# Reshaping a Nanobody's Interface with a Bacterial Protein

The target was a bacterial polymerase beta nucleotidyltransferase domain-containing protein.

Target sequence: MGINSVYDGGKEENYNMNIMPVSELIDKVEEICKANGVKRLDLFGSFATGTATDTSDIDFVVYGCEDILELEEALEEIPTLRKIDIFDYENIHNEFLLEDIKKYGKQIY

Starting nanobody: QVQLVESGGALVQPGGSLRLSCAASGFISSKAILRWYRQAPGKEREWVAGMTVSRGYTSYEDSVKGRFTISRDDARNTVYLQMNSLKPEDTAVYYCNVRQGRHYWGQGTQVTVSS

Predicted structure:
Amino acid sequence: MGINSVYDGGKEENYNMNIMPVSELIDKVEEICKANGVKRLDLFGSFATGTATDTSDIDFVVYGCEDILELEEALEEIPTLRKIDIFDYENIHNEFLLEDIKKYGKQIY
Amino acid sequence: QVQLVESGGALVQPGGSLRLSCAASGFISSKAILRWYRQAPGKEREWVAGMTVSRGYTSYEDSVKGRFTISRDDARNTVYLQMNSLKPEDTAVYYCNVRQGRHYWGQGTQVTVSS
């Protein structure tokens, strides 16, 4: 049972994608953000625009995060192979990115 | 259960470079957070740079971004701060910090950038 941890079978054989459902991943990220004092959480990027694939990174914008290093370390506890990208809103200086967040972001809480 | 010893602080000219080392004795958790702080005379200690041990995510105070780089050598159990384009306002005692359950601090190393 290596990285491809399925011994055979159809649905069981989907071991090489052993990917947490996206809705569950979002719920876990939300829970961790709230526990770390994040005041608002947006979904961003391809998952917010509906263009994501099974291998897409998942992008979030966090607001009011006082310690991004603690948050990043807490998110490492989520058992997923999918890359989670965190944009720290108060630390964004790129005006085009800020406009894109406003236009395409989907507020989770 | 971890002891930290900083070294490499020196007197340097503006525009110069310096690399600080923080040798750790004892275990550093894979969930630890590594940080550098600094304290100028008469000022409060301020955060400078940090990284996670797990994935190596790094973050920097705005005033040092692009000039300072935090890194780690797992084999030597040592944390580094590469400081480039040094300015007189970077003059401070620099402290290494490891957070794993509680905070562990080194004794500090003096960096002086003379104008």
């Amino acid at each position: 049972m290596g990285i491809n941890s399925v011994y055979d079978g159809g649905k069981e054989e989907n071991y090489n994608m052993n990917i947490m459902p996206v809705s569950e991943l979002i719920d876990k990220v939300e829970e961790i953000c709230k526990a770390n004092g994040v005041k608002r959480l947006d979904l961003f990027g391809s998952f917010a625009t509906g263009t994501a694939t099974d291998t897409s990174d998942i992008d979030f914008v966090v607001y009011g995060c006082e310690d991004i290093l603690e948050l990043e370390e807490a998110l490492e506890e989520i058992p997923t192979l999918r890359k989670i990208d965190i944009f720290d809103y108060e630390n964004i200086h790129n005006e085009f990115l800020l406009e894109d967040i406003k236009k395409y972001g989907k507020q989770i809480y | 259960q971890v002891q930290l010893v900083e070294s490499g602080g020196a007197l340097v000219q503006p525009g110069g470079s310096l690399r600080l080392s923080c040798a750790a004795s004892g275990f550093i958790s894979s969930k630890a957070i590594l940080r550098w702080y600094r304290q100028a005379p008469g000022k409060e200690r301020e955060w400078v740079a940090g990284m996670t041990v797990s994935r190596g995510y790094t973050s920097y105070e705005d005033s040092v971004k692009g000039r300072f780089t935090i890194s780690r050598d797992d084999a030597r159990n040592t944390v580094y701060l590469q400081m480039n384009s040094l300015k007189p306002e970077d003059t401070a005692v620099y402290y290494c910090n490891v957070r794993q359950g509680r905070h562990y601090w080194g004794q500090g190393t003096q960096v002086t950038v003379s104008s």

All the structures and binding effects here were predicted by computation, and none was measured in an experiment.

## CDR2 and the target's helix

The first trial changed the binder's CDR2 with S54R (numbering runs sequentially along each chain). The predicted effect was a tighter hold on the target. The serine had made a hydrogen bond to target E73, whereas the arginine lay against target E76 and formed a salt bridge with E77. Binder T52 also picked up a hydrogen bond to target E76. A long, positive side chain plausibly suited this run of glutamates, and S54R became part of the parent sequence, the best design so far.

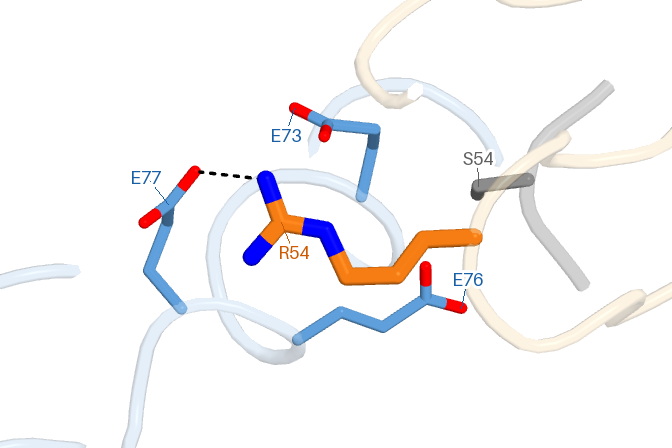
S54R beside target E73, E76 and E77, with the old side chain in gray, the new one in orange and target residues in blue. These views use one predicted model apiece and draw its polar contacts as dashes; the text counts only contacts that most of the models share.

The R54A variant was then compared with that parent sequence, and its predicted binding was judged worse. Cutting the side chain back to a methyl group removed the salt bridge to target E77 and left only a glancing touch on E76. Binder Y57 gained contact with target I68, but that apparently did not make up for the loss, so the arginine stayed.

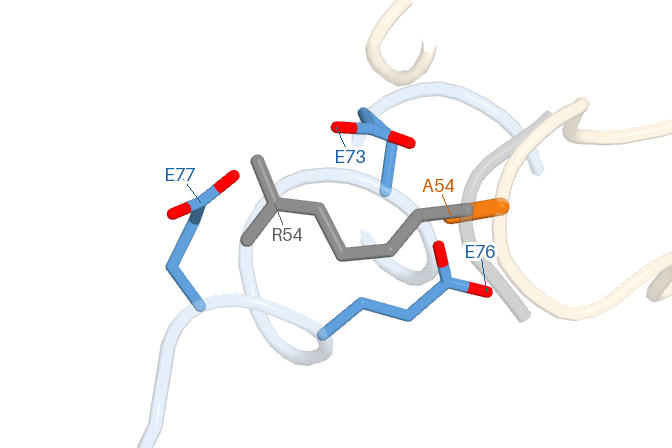
R54A, shown with target E73, E76 and E77.

From what the model said, S59D, farther along CDR2, likely diminished binding. The serine had rested against target L69, and the aspartate touched both I68 and L69. Why would more contact hurt? Those target residues are hydrophobic, and a carboxylate pressed against them probably gave up some surrounding water with no charged partner in return. The swap was dropped.

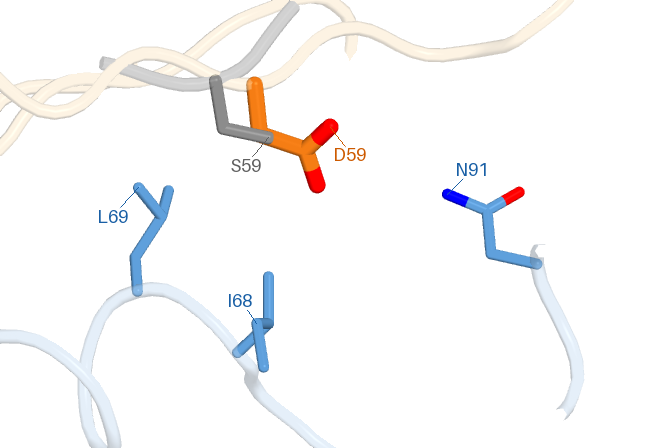
S59D near target I68, L69 and N91.

Next came R54N, and the predicted call was sharply reduced binding. Where arginine had engaged target E76 and E77, the asparagine variant could not be placed on the target with confidence. Asparagine can form hydrogen bonds, but it is short and neutral, which suggested that polarity alone was not enough here.

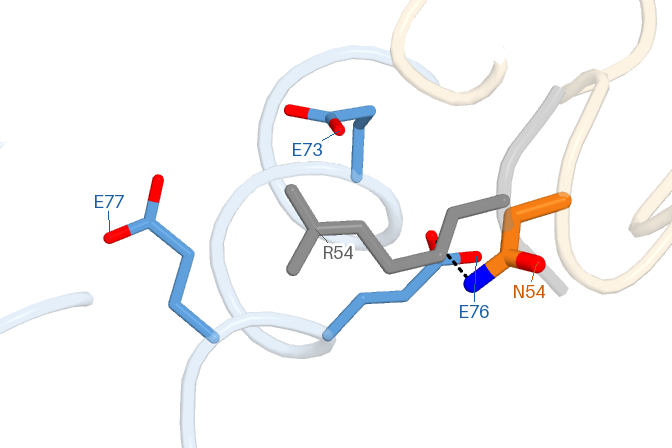
R54N alongside target E73, E76 and E77.

The change one position over was R55P. Its effect on the binder's modelled hold: far looser. Binder R55 had leaned on target E76, and with proline no reliable arrangement of the complex emerged. Proline removes the long, charged side chain and also restricts the backbone, and this trial could not separate those effects.

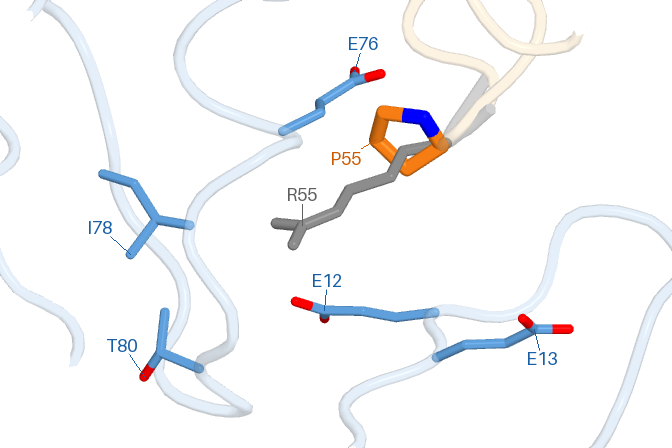
R55P laid onto the earlier design's pose, with target E12, E13, E76, I78 and T80.

## Binder position 35 and target D67

The R35E variant, in CDR1, was weighed against the parent sequence, and its computed binding was worse. The arginine had formed a salt bridge with target D67 and packed against L69, while the glutamate merely grazed L69. Reversing the charge probably turned attraction into repulsion. Elsewhere, binder R99 took up a salt bridge with target D67 and binder K31 met target E73, which may have softened the blow.

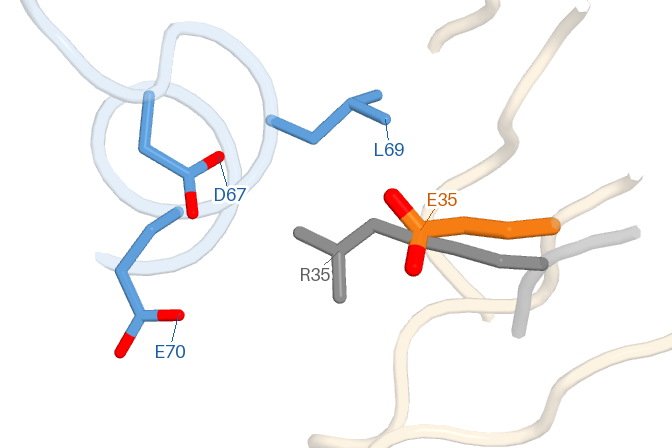
R35E facing target D67, L69 and E70.

According to the model, R35V likely diminished binding a great deal. No trustworthy pose was found, so there were no new contacts to inspect. Valine had no way to replace the arginine's salt bridge to target D67, although that did not explain why it fared worse than glutamate. The parent sequence kept R35.

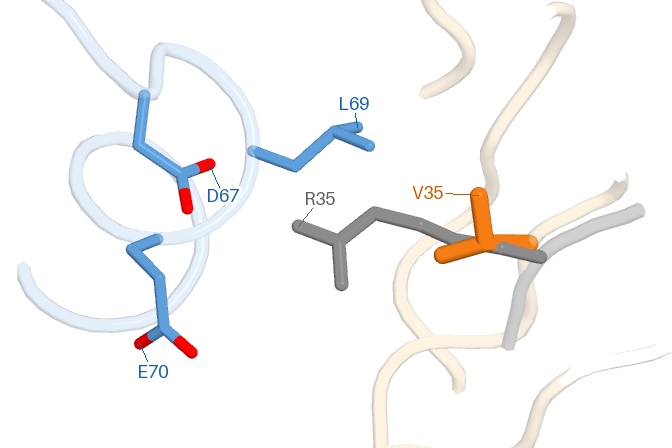
R35V with target D67, L69 and E70.

## Binder positions 57 and 31 along the helix

The next trial looked at Y57F in CDR2, and the prediction was enhanced binding. The tyrosine had packed against target L69 and E72. Phenylalanine kept both and added I68, while binder K31 settled against target E77 and binder T52 against target E72. The two rings differ only by a hydroxyl, and removing it may have let the ring sit more comfortably on the hydrophobic pair. Y57F was carried forward alongside S54R.

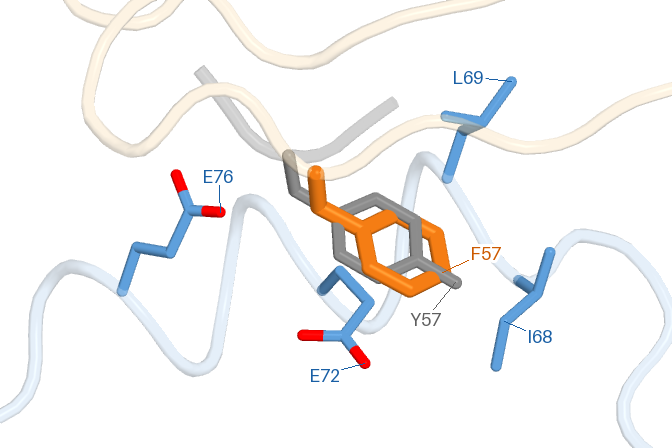
Y57F among target I68, L69, E72 and E76.

Back in CDR1, the change was K31G, and the predicted hold was tighter. The lysine had lain against target E77 and formed a salt bridge with it, whereas glycine only brushed E73 and E77. The contacts did not explain this gain. Perhaps glycine let the loop relax, or the lysine added little with binder R54 already paired to target E77. The parent sequence now carried K31G+S54R+Y57F.

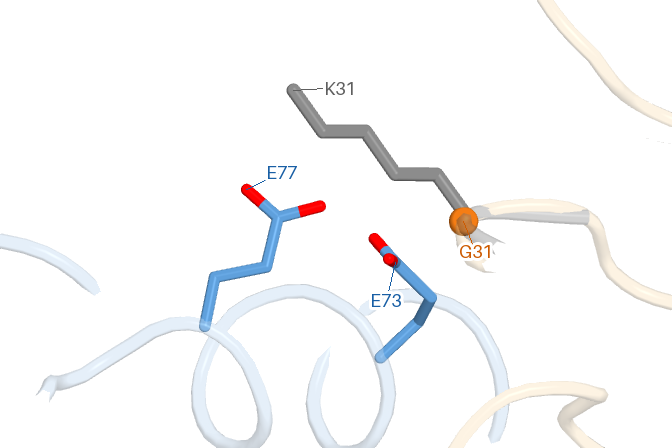
K31G opposite target E73 and E77.

## The arginines facing target E76 and D67

The R55N variant was set against this updated parent sequence, and its predicted binding was judged much worse. Binder R55 had packed against target E76 and made a backbone hydrogen bond to it, and the variant yielded no dependable pose. Asparagine lacks proline's backbone restrictions, so the two swaps together pointed to a need for the arginine side chain itself, through its length, its charge or both.

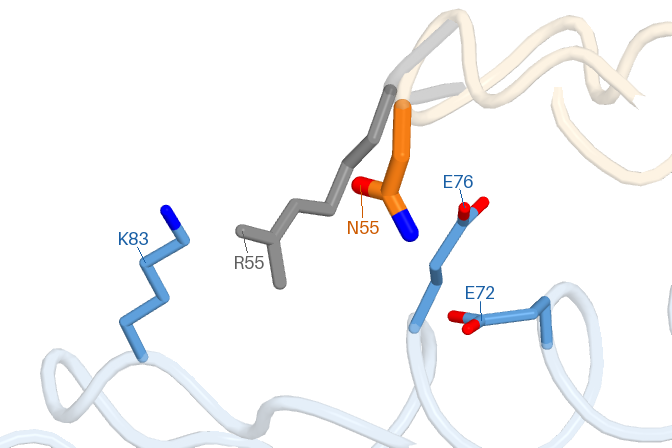
R55N superimposed on the earlier design's pose, with target E72, E76 and K83.

By the model's account, R35I likely weakened binding severely. In this parent sequence, the arginine bridged to both target D67 and E70 while touching L69. With isoleucine, the binder's placement became uncertain. As with valine, a hydrophobic side chain near target L69 seemed a poor trade for those charge pairs.

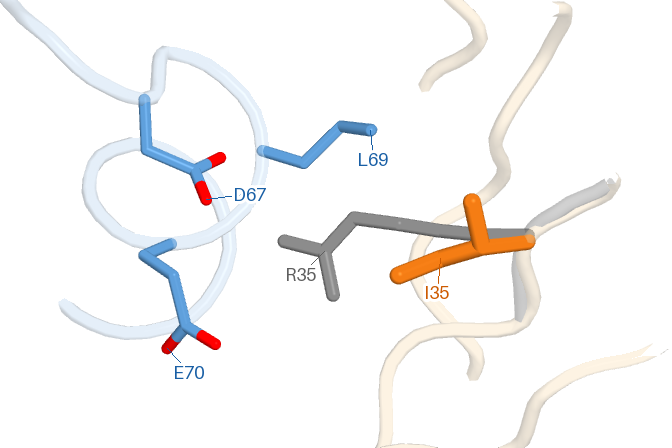
R35I laid onto the earlier design's pose, beside target D67, L69 and E70.

## Around target I68 and L69

Then came S59P, with a predicted call of greatly reduced binding. Like the earlier aspartate, proline extended the serine's contact with target L69 to include I68, so the contacts alone did not account for the result. Proline lacks a backbone amide hydrogen and fits poorly in many strands, and it may have strained this stretch of the binder.

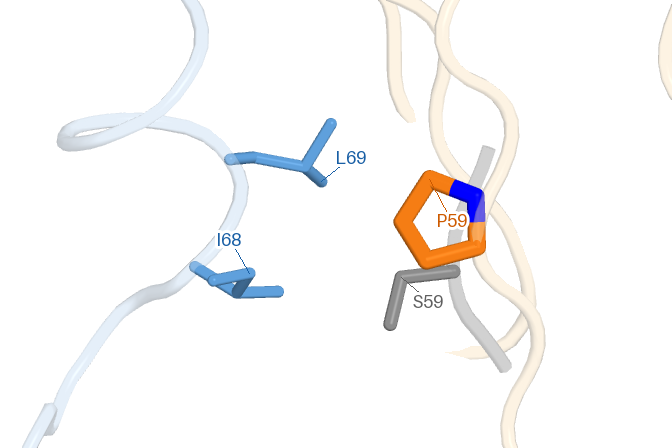
S59P next to target I68 and L69.

The following change was F57L, and the computed hold was far looser. Phenylalanine had spanned target I68, L69 and E72, but leucine kept only E72. Binder W47 also lost target L69, and binder T52 lost its packing and hydrogen bond with target E76.

New contacts did appear: binder T52 met target L69, and binder R54 and R55 formed salt bridges with target E73 and E72, respectively. Even so, the broad aromatic ring seemed to seat the interface in a way that extra charge pairs could not replace, and F57 stayed.

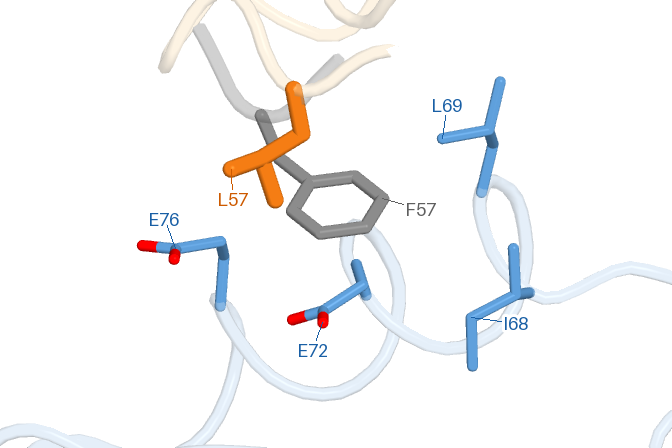
F57L with target I68, L69, E72 and E76.

## Around target E73, E76 and E77

The T52L variant, in CDR2, was compared with the parent sequence, and its modelled binding was much worse. The threonine had nestled against target E73 and E76, with a hydrogen bond to E76. Leucine gave no convincing pose. It is bulkier and has no hydroxyl, so it probably matched this polar spot in neither size nor chemistry.

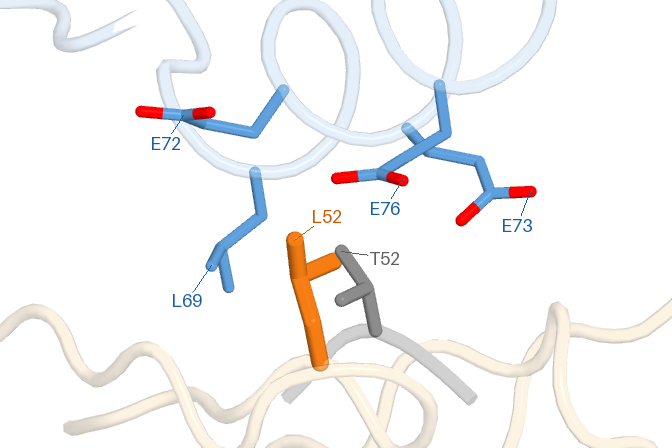
T52L amid target L69, E72, E73 and E76.

The model indicated that G31I likely diminished binding. Glycine had scarcely reached target E73 and E77, and isoleucine made a fuller contact with E73. Both lysine and isoleucine had now touched the target more than glycine and ranked below it. That suggested this CDR1 position benefited more from small size or backbone freedom than from direct contact.

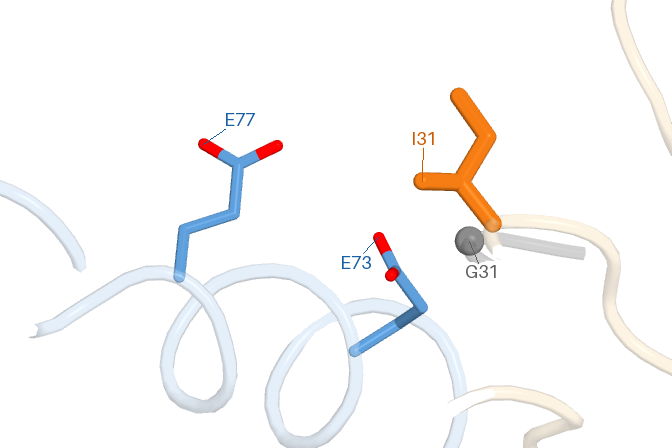
G31I across from target E73 and E77.

Another trial looked at R54K, and the predicted call was essentially no change in binding. Lysine reproduced the arginine's contacts, resting on target E76 and forming the salt bridge with E77. What mattered, it seemed, was a positive charge at the end of a long, flexible chain, which either residue could supply. With no clear gain, the parent sequence retained R54.

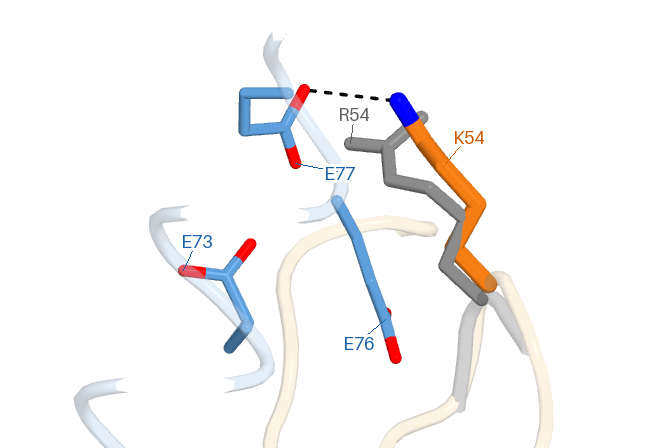
R54K beside target E73, E76 and E77.

Back at binder position 52, the change was T52S. The expected hold on the target was far looser. Threonine's contacts with target E73 and E76 gave way to a complex that could not be modelled confidently. Serine keeps the hydroxyl and lacks only a methyl group. Taken with the leucine result, this implied that threonine's compact, branched shape mattered, and that a hydroxyl alone was insufficient.

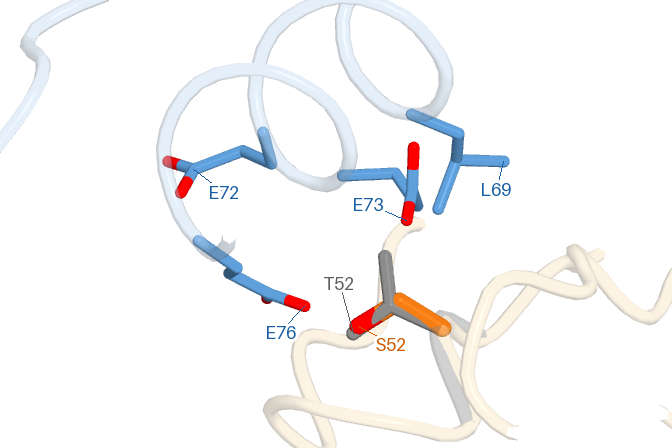
T52S overlaid on the earlier design's pose, with target L69, E72, E73 and E76.

The R54I variant was judged against the parent sequence, and its predicted binding came out much worse. No reliable pose remained to compare with the arginine's contacts at target E76 and E77. Isoleucine offers hydrocarbon for packing but cannot form a salt bridge, which fitted the idea that this position needed a positive charge.

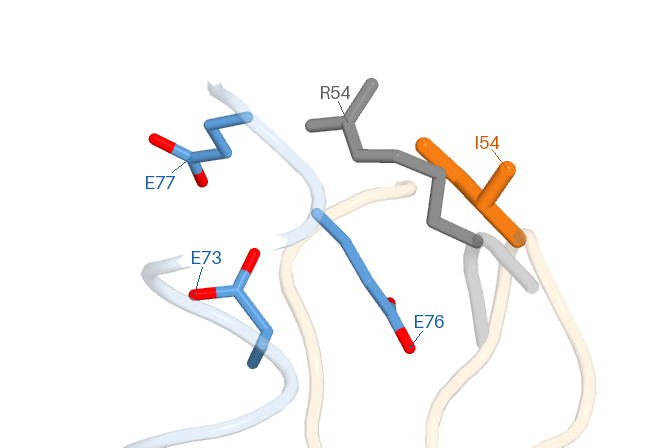
R54I laid onto the earlier design's pose, near target E73, E76 and E77.

From what the model said, R54N, now tried with G31 and F57 in place, again likely diminished binding greatly. This time there was a pose to read: the asparagine only skimmed target E76, and the salt bridge to E77 was gone. That supported the case for reach and charge, though the contacts left open why alanine had been less costly.

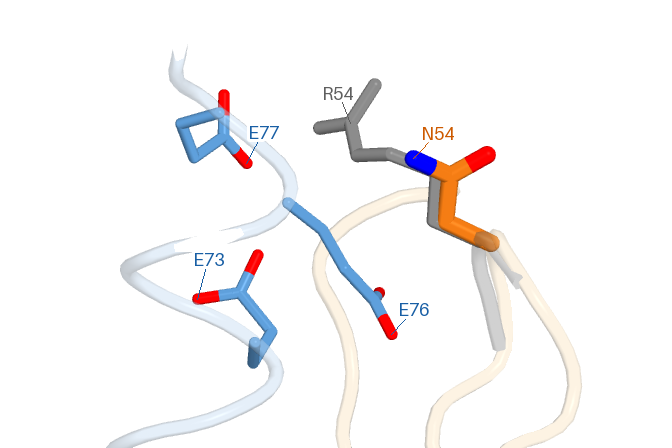
R54N in the later parent sequence, with target E73, E76 and E77.

## The interface as a whole

The best design overall carried K31G+S54R+Y57F. It was predicted to bind far better than the starting nanobody, and its interface was modelled with confidence.

Final sequence: QVQLVESGGALVQPGGSLRLSCAASGFISSGAILRWYRQAPGKEREWVAGMTVRRGFTSYEDSVKGRFTISRDDARNTVYLQMNSLKPEDTAVYYCNVRQGRHYWGQGTQVTVSS

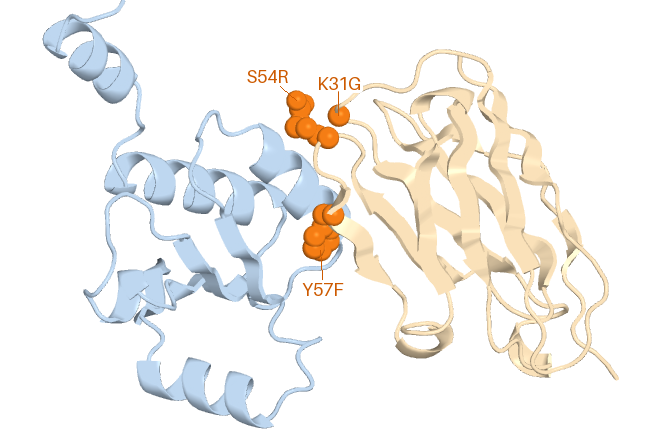
The whole final complex, with the target in pale blue, the binder in pale orange and the side chains that differ from the start as orange spheres.

So what did this target want from a binder? Along its acidic surface, the predictions favored long, positive side chains: arginine at binder position 35 for target D67 and E70, arginine or lysine at 54 for target E77, and arginine at 55 against target E76. Binder R99, in CDR3, also paired with target E70, though it was never swapped.

Over target I68 and L69, the predictions favored an aromatic ring at binder position 57, with phenylalanine ahead of tyrosine and far ahead of leucine. Binder I33 and framework residue W47, both untested, added packing on target L69. The binder's smaller residues mattered too, with threonine preferred at 52, serine at 59 and glycine at 31.

The predictions argued against neutral or acidic replacements for binder R35, neutral ones for R54 or R55, leucine or serine at 52, aspartate or proline at 59, and bulk at 31. They favored charge and shape matched to each position, since an added contact, even a salt bridge, did not by itself make a better design.